Designing a nanobody against the molybdopterin synthase sulfur carrier subunit

How can one binder cover a surface that is greasy in some places and charged in others? The site on this target, a molybdopterin synthase sulfur carrier subunit from the Terrabacteria group, sets hydrophobic strand and loop residues beside arginines and a glutamate. A nanobody must bury the former without leaving the latter short of polar partners. All structures and binding effects here are computed predictions, presumably reasonable but never measured.

Target: MTNVKVIFFGQLRTFTGTRERTISLEDSADLSHLISRLNEEYDNFEAQINSIKGLRILVNGREYELTGGLNTPLYEGDTVVFLPPVFGG

Starting nanobody: QVQLQESGGGLVQPGGSLRLSCAASGRDFSDAIKSWFRQAPGKEREFVAVALGDPTNLFYADSVQGRFTVSRDDAKNTVYLQMNSLKPEDTAVYYCAILPEDEYGEFEKYWGQGTQVTVSS

Predicted complex (target, then binder):
């Protein structure tokens, strides 16, 4: 099992009810597997993140598009941050 | 009352270094997003760097990646920006921004007064 810390900010913190969680994934999981697992636990999680214009997904502080997109591999102790735009309005 | 005070700005030659500090008071910001922005004359304020609470979760604008390092000292309510290999294009007023959020996920926004950084020969 691979344990990944997930951190939620802003409206995603409100939607999930928490700042952070540890999620256990199968070994060799990637970011798409994490999102699917979160979608199982939080109704419409995937739709929620897709609706947030300007959402950043950071894997260990790097934008996921730069780490392999949805195929970004996840390892034990990795941190994934879902960061909505912080300077809206 | 919350107060943010930047320091460390100044005049430096190209290739030089500066270290900015932003000391916050009036509230514990240990769990807040801490960030740096800059604004050059006649331009919009732009993002520079952010520290997302966990010391390993740092994010930088492409224009400063590899040259600037953000760090935080939560015991002192302070965020730092180490700026290396400075270029004339880095000339701007640098602002710290500290963003706590309430229990509903709404961000509050606190801005410093700004500190001038001028990179010129």
């Amino acid at each position: 099992m691979t344990n990944v810390k997930v951190i939620f900010f802003g409206q995603l913190r409100t939607f999930t009810g928490t700042r952070e969680r540890t999620i256990s994934l199968e070994d060799s999981a990637d970011l798409s597997h994490l999102i699917s697992r979160l979608n199982e636990e939080y109704d419409n999680f995937e739709a929620q993140i897709n609706s947030i214009k300007g959402l950043r997904i950071l894997v260990n502080g790097r934008e996921y598009e730069l780490t392999g997109g949805l195929n970004t591999p996840l390892y034990e102790g990795d941190t994934v941050v879902f960061l909505p735009p912080v300077f809206g309005g | 009352q919350v107060q943010l005070q930047e320091s460390g700005g100044g005049l430096v030659q190209p290739g030089g270094s500066l270290r900015l500090s932003c000391a916050a008071s009036g509230r514990d910001f240990s769990d807040a997003i801490k960030s740096w922005f800059r604004q050059a004359p006649g331009k919009e304020r732009e993002f520079v760097a952010v520290a997302l609470g966990d010391p390993t979760n740092l994010f930088y604008a492409d224009s400063v990646q590899g040259r600037f390092t953000v760090s935080r000292d939560d015991a002192k309510n302070t965020v730092y920006l180490q700026m290396n290999s400075l270029k004339p294009e880095d000339t701007a007023v640098y602002y710290c921004a500290i963003l706590p959020e309430d229990e509903y996920g709404e961000f509050e926004k606190y801005w410093g007064q700004g500190t001038q950084v001028t990179v010129s020969s």

Numbering runs sequentially along each chain, not by an antibody scheme. Target residues are marked as such, and all others belong to the nanobody, whose binding loops are CDR1, CDR2 and CDR3. Each round mutates the template, meaning the best design so far, and is compared with it.

Round 1. Problem: What do E101G, Y104F and F107S do in CDR3? Solution: Predicted binding is much weaker, and the complex has no reliable pose. In the template, E101 forms salt bridges with target R13 and R19 and hydrogen-bonds to the backbone of target G10, while F107 rests on target F9, G10 and V86. Glycine and serine probably cannot replace that charge and bulk. Y104 bonds to target T14 through its backbone, which phenylalanine could also do.

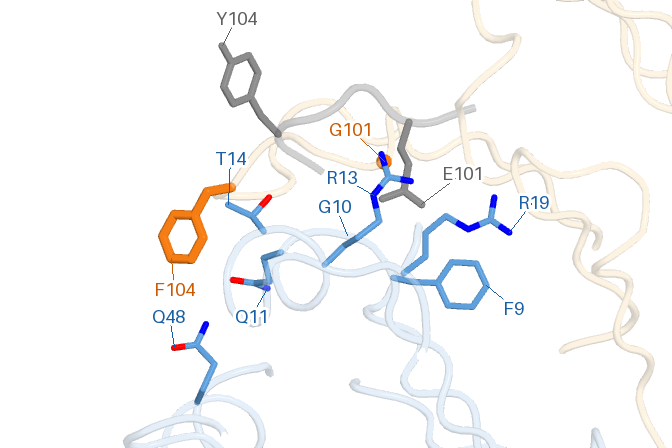
E101G and Y104F near target F9, G10, R13, T14 and R19, with old side chains gray, new ones orange and target residues blue. Throughout, dashed lines are the polar contacts of just the one model drawn; only those that persist from model to model count as bonds in the text.

Round 2. Problem: How does the design respond to L52F in CDR2 and K109Y in CDR3? Solution: Predicted binding weakens sharply, leaving the pose uncertain. L52 sits against target F9, V81 and L83, a hydrophobic strand patch where a rigid ring may fit poorly. K109 only grazes target V86, F87 and G88, though its share of the loss is unknown.

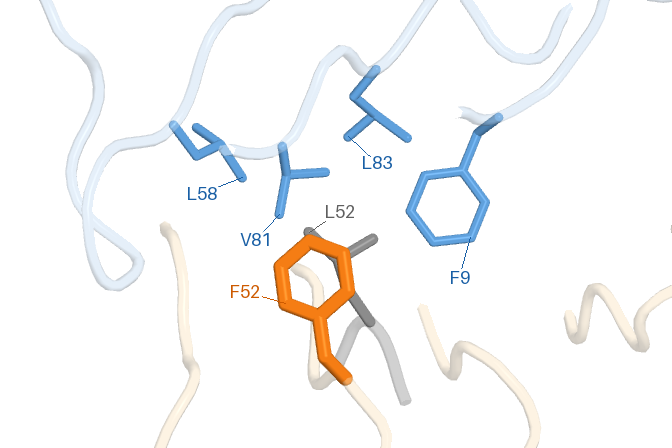
L52F beside target F9, L58, V81 and L83.

Round 3. Problem: What follows from L52Y with F107R? Solution: No dependable complex emerges, and predicted binding is far weaker. Both original side chains touch target F9. Tyrosine adds bulk and a hydroxyl to this nonpolar patch, while arginine puts a charge where a ring covered target V86.

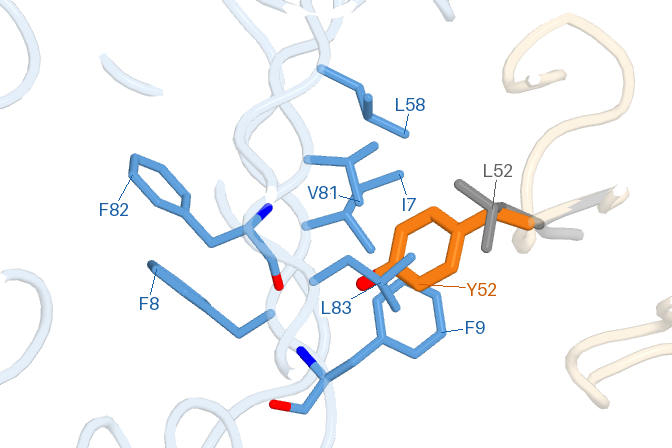
L52Y, laid onto the earlier pose, near target F9, V81 and L83.

Round 4. Problem: Do L99M and Y104D in CDR3 make a difference? Solution: Predicted binding is essentially unchanged, so the template stays. Methionine covers target V86 as leucine does. D104 loses the backbone hydrogen bond to target T14, and E101 stops packing against target R13, suggesting that neither contact is essential.

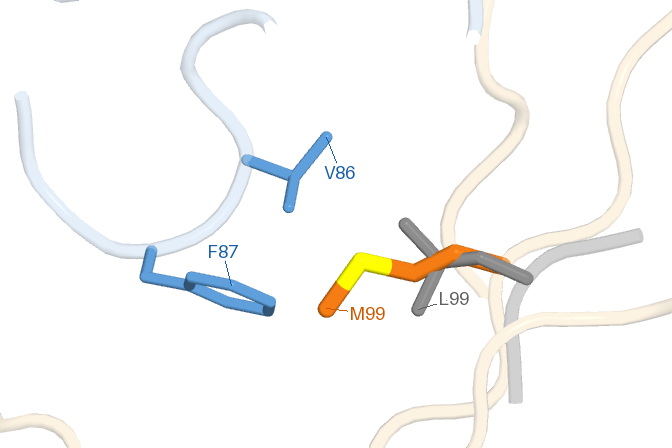
L99M beside target V86 and F87.

Round 5. Problem: What happens with F59L in CDR2, plus G105E and F107H? Solution: Binding is predicted to be much weaker, with no trustworthy pose. The template's F59 lies against target L58 and E63, and G105 makes a backbone hydrogen bond to target T14. Leucine gives up a flat ring, glutamate may crowd the target helix, and histidine is more polar than F107. Any of these could be responsible.

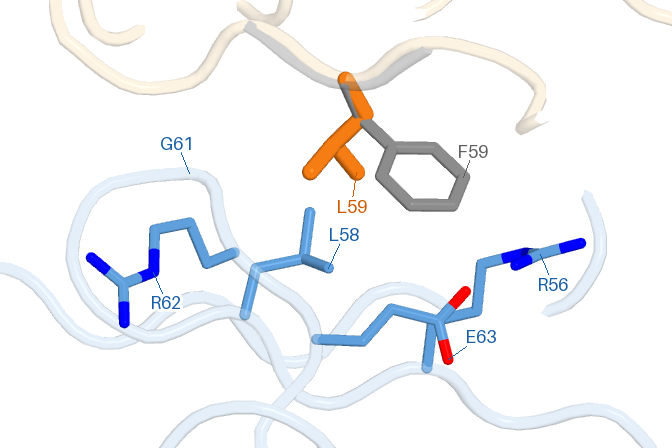
F59L, laid onto the earlier pose, near target R56, L58 and E63.

Round 6. Problem: How do L99G and E101W fare together? Solution: Predicted binding drops steeply, and the nanobody cannot be placed with confidence. Glycine removes the side chain covering target V86, and tryptophan has no negative charge to offer target R13 and R19.

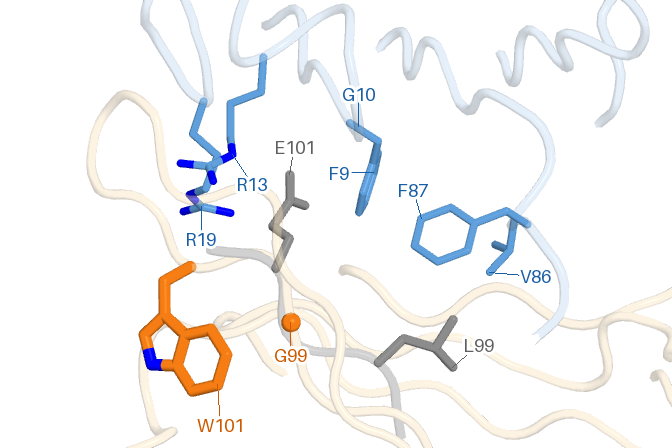
E101W and L99G near target R13, R19 and V86.

Round 7. Problem: What is the effect of E103D and G105P in CDR3? Solution: The pair gives far weaker predicted binding and an unresolved pose. E103 only brushes target R13, and aspartate keeps its charge. Proline is the likelier cause, since it lacks a backbone NH and restricts the loop where G105 meets target T14.

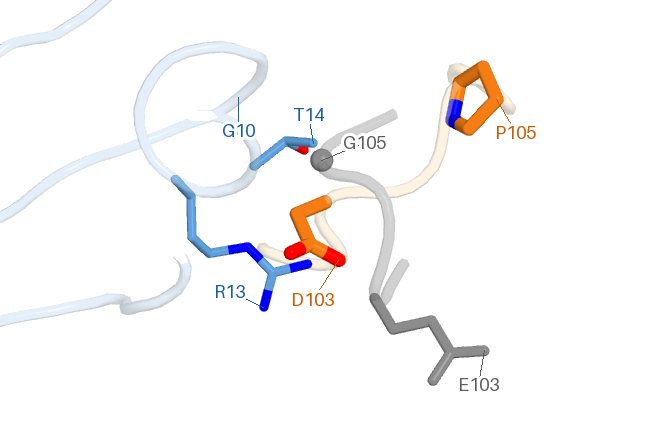
G105P and E103D, laid onto the earlier pose, near target G10, R13 and T14.

Round 8. Problem: What comes of I33L in CDR1 and E108T in CDR3? Solution: Predicted binding is stronger, and both mutations enter the template. Residue 33 packs against target F9 before and after, and residue 108 has no lasting target contact in either form. The contacts do not explain the gain.

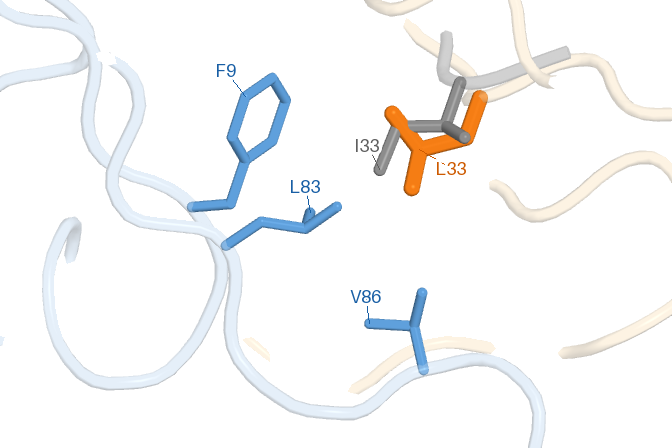
I33L beside target F9, L83 and V86.

Round 9. Problem: How does the template take E101W, G105L and K109H? Solution: Predicted binding becomes much weaker, and no convincing pose remains. Tryptophan again removes the charge paired with target R13 and R19. In this template, G105 skims target G10, Q11, R13 and T14, perhaps leaving little room for leucine. Histidine also replaces a lysine that hydrogen-bonds to the backbone of target G88.

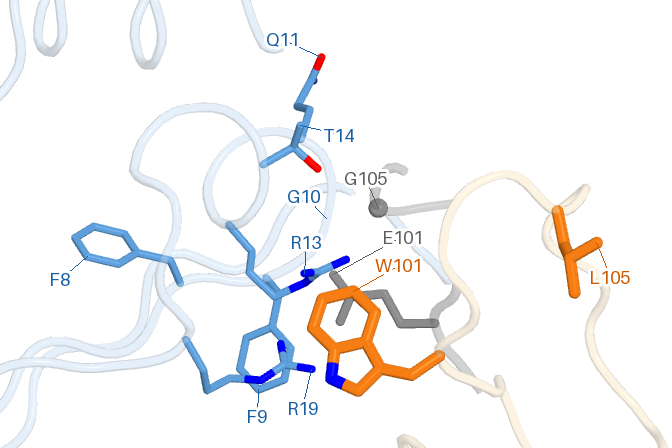
E101W and G105L, laid onto the earlier pose, near target G10, R13, T14 and R19.

Round 10. Problem: What do G53R and L58G do in CDR2? Solution: They weaken predicted binding. G53 has no steady contact, whereas R53 presses against target R19, so repulsion between positive charges is a plausible cause. Nanobody residue 58 stays at the fringe of target G61, and K109 loses its bond to target G88.

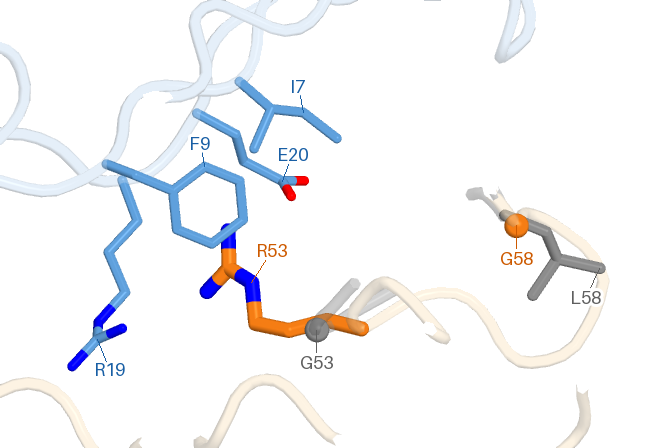
G53R and L58G with target I7, F9, R19 and E20.

Round 11. Problem: Where do L99Q, E101S and D102E lead? Solution: Predicted binding is far weaker, with the pose in doubt. Glutamine puts a polar group where leucine covers target V86, and serine cannot form the salt bridges of E101. D102 bonds to target R13 through its backbone, so lengthening its side chain may matter less.

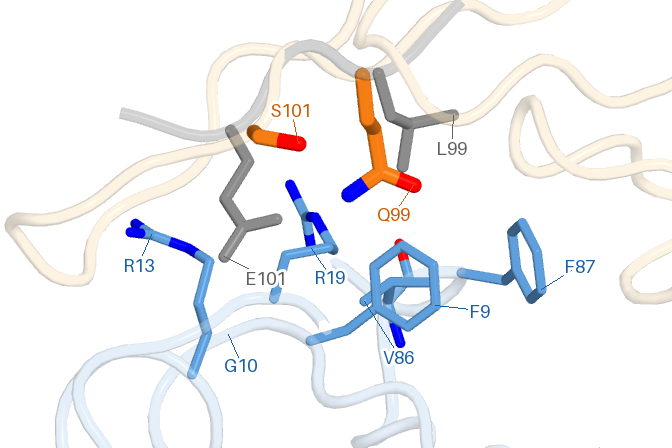
E101S and L99Q, laid onto the earlier pose, near target R13, R19 and V86.

Round 12. Problem: What results from L58P and F59Y in CDR2? Solution: Stronger predicted binding carries both into the template. Y59 keeps the ring's packing on target R56, L58 and E63, reaches target F87, and adds hydrogen bonds to target R56 and E63. Its hydroxyl probably suits this charged edge. P58 hardly touches target G61 but may help shape the loop, as T56 now meets target I7 and N57 meets target N60.

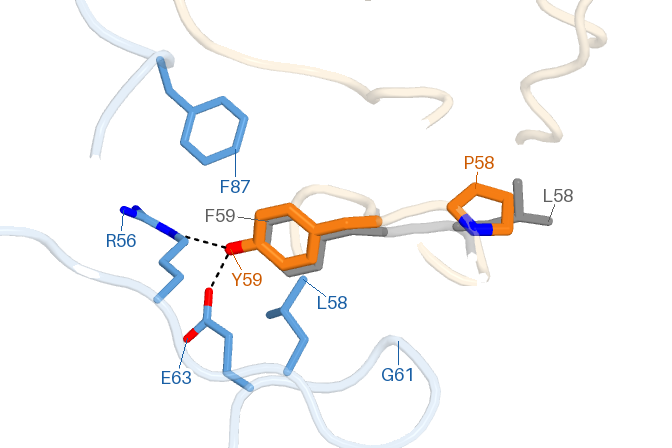
F59Y and L58P near target R56, L58, G61, E63 and F87.

Round 13. Problem: How does L52Y combine with Y59H? Solution: The combination is predicted to bind much more weakly. Y52 keeps leucine's contacts with target F9 and L83 and adds target L58. H59 bonds to the backbone of target G61 but loses the hydrogen bonds to target R56 and E63 and the packing on target R56 and F87. New contacts, including F107 on target F9, apparently do not compensate.

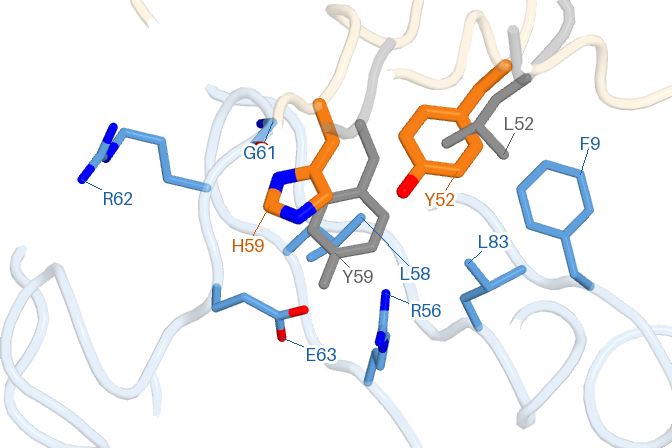
Y59H and L52Y among target F9, R56, L58, G61, E63 and L83.

Round 14. Problem: What changes with L52I, G53V and P55N in CDR2? Solution: Predicted binding grows stronger, and all three join the template. I52 stays on target F9 and trades target L83 for V81, while V53 covers target I7 and F9, which glycine did not. N55 gives up proline's faint contact with target K5. Elsewhere, L33 reaches target L83 and F107 gains target F9 and P84. Fuller hydrophobic packing seems to outweigh the losses, which include the bond from G105 to target T14.

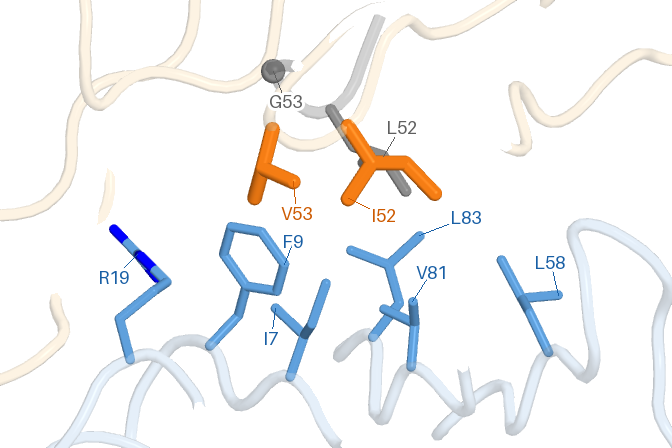
L52I and G53V beside target I7, F9, V81 and L83.

Round 15. Problem: What is the outcome of L33W, I52M and E101D? Solution: Predicted binding weakens greatly, and the pose becomes unreliable. L33 and I52 both lie on target F9, where tryptophan or a longer methionine may disturb the fit. Aspartate keeps the charge of E101 but may be too short to reach both target R13 and R19.

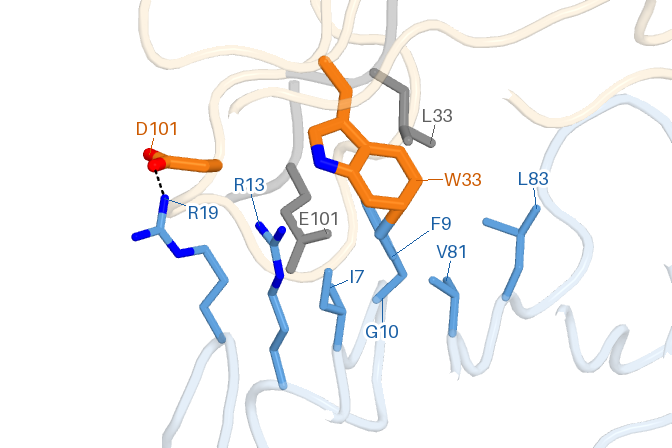
L33W and E101D near target F9, R13, R19 and L83.

Round 16. Problem: How do D31Y in CDR1 and P58S in CDR2 perform? Solution: Predicted binding is much weaker. D31 holds target R19 by a salt bridge and a backbone hydrogen bond, whereas Y31 scarcely reaches it. The lost charge pair is the likeliest cause, although S58, still only near target G61, may contribute, and N57 leaves target N60.

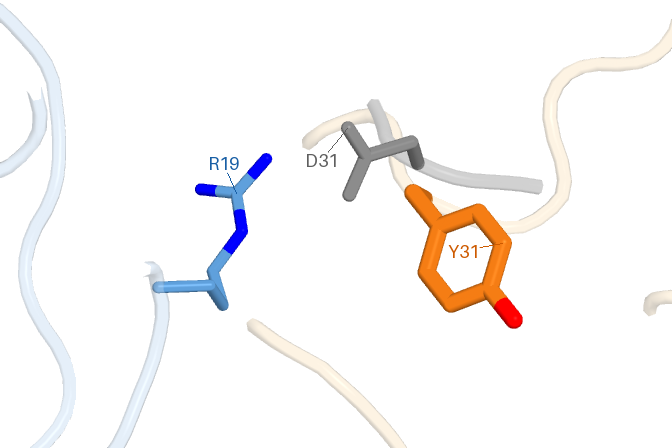
D31Y beside target R19.

Round 17. Problem: What do L33F, L99M and F107A produce? Solution: They give far weaker predicted binding and no settled pose. Alanine removes the ring lying across target F9, G10, P84 and V86, and F33 may crowd target F9 and L83. L99M, over target V86, is tolerated in round 4 and so is less suspect.

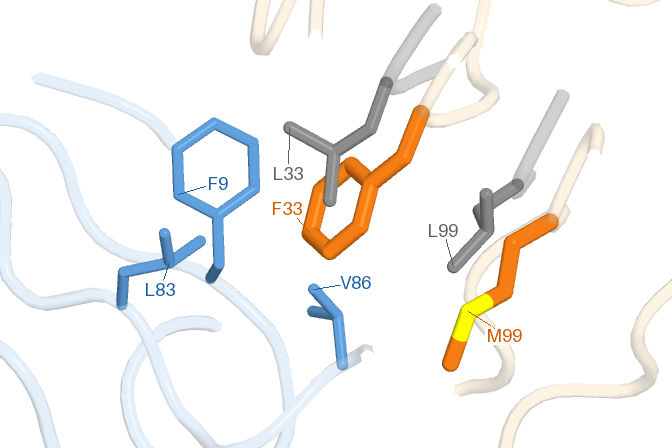
L33F and L99M near target F9, L83 and V86.

Round 18. Problem: What happens on making L33I, L99S and K109H? Solution: Binding is predicted to weaken greatly. I33 keeps target F9 but exchanges target L83 for V86. S99 makes only glancing contact with target V86, which leucine covers, and F107 loses target P84. H109 retains the lysine's hydrogen bond to the backbone of target V86 and adds packing on target V86 and F87, apparently not enough to make up the difference.

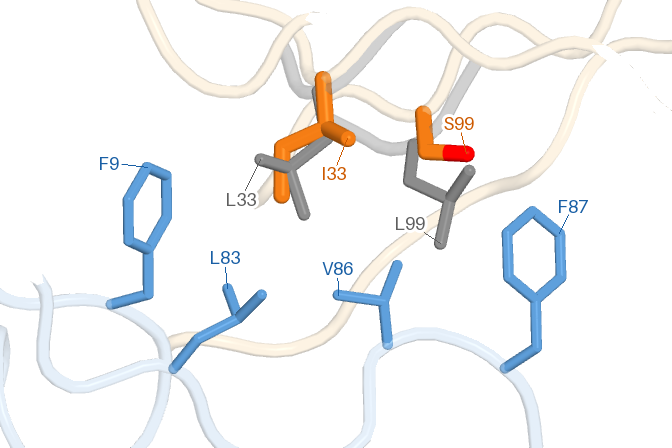
L33I and L99S near target F9, L83, V86 and F87.

The best design is the template from round 14, carrying I33L, L52I, G53V, P55N, L58P, F59Y and E108T. Its modelled interface is confident, and its predicted binding is much stronger than that of the starting nanobody.

Final nanobody: QVQLQESGGGLVQPGGSLRLSCAASGRDFSDALKSWFRQAPGKEREFVAVAIVDNTNPYYADSVQGRFTVSRDDAKNTVYLQMNSLKPEDTAVYYCAILPEDEYGEFTKYWGQGTQVTVSS

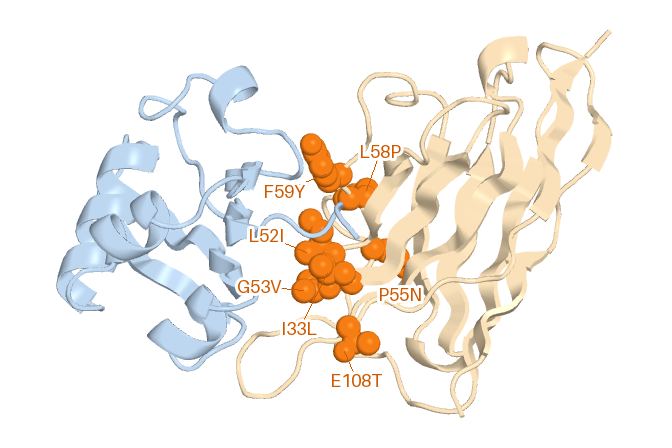
The final complex, with the target pale blue, the nanobody pale orange and the side chains that differ from the start as orange spheres.

What does this target want? Since every round combines mutations, preferences at single positions remain inferences. The predictions favor compact aliphatic side chains at 33, 52 and 53 over target I7, F9, V81 and L83. They favor phenylalanine at 107 across target F9, G10, P84 and V86, and leucine or possibly methionine at 99 on target V86, with framework F37 and F47 covering target F87. Around this hydrophobic center, they favor aspartate at 31 for target R19, glutamate at 101 for target R13 and R19, and tyrosine at 59 for target R56 and E63.

The predictions argue against aromatic rings at 33 or 52, small or polar replacements at 99 or 107, and replacing the glycine at 105. They also disfavor removing the acids at 31 and 101 or bringing a positive charge close to target R19.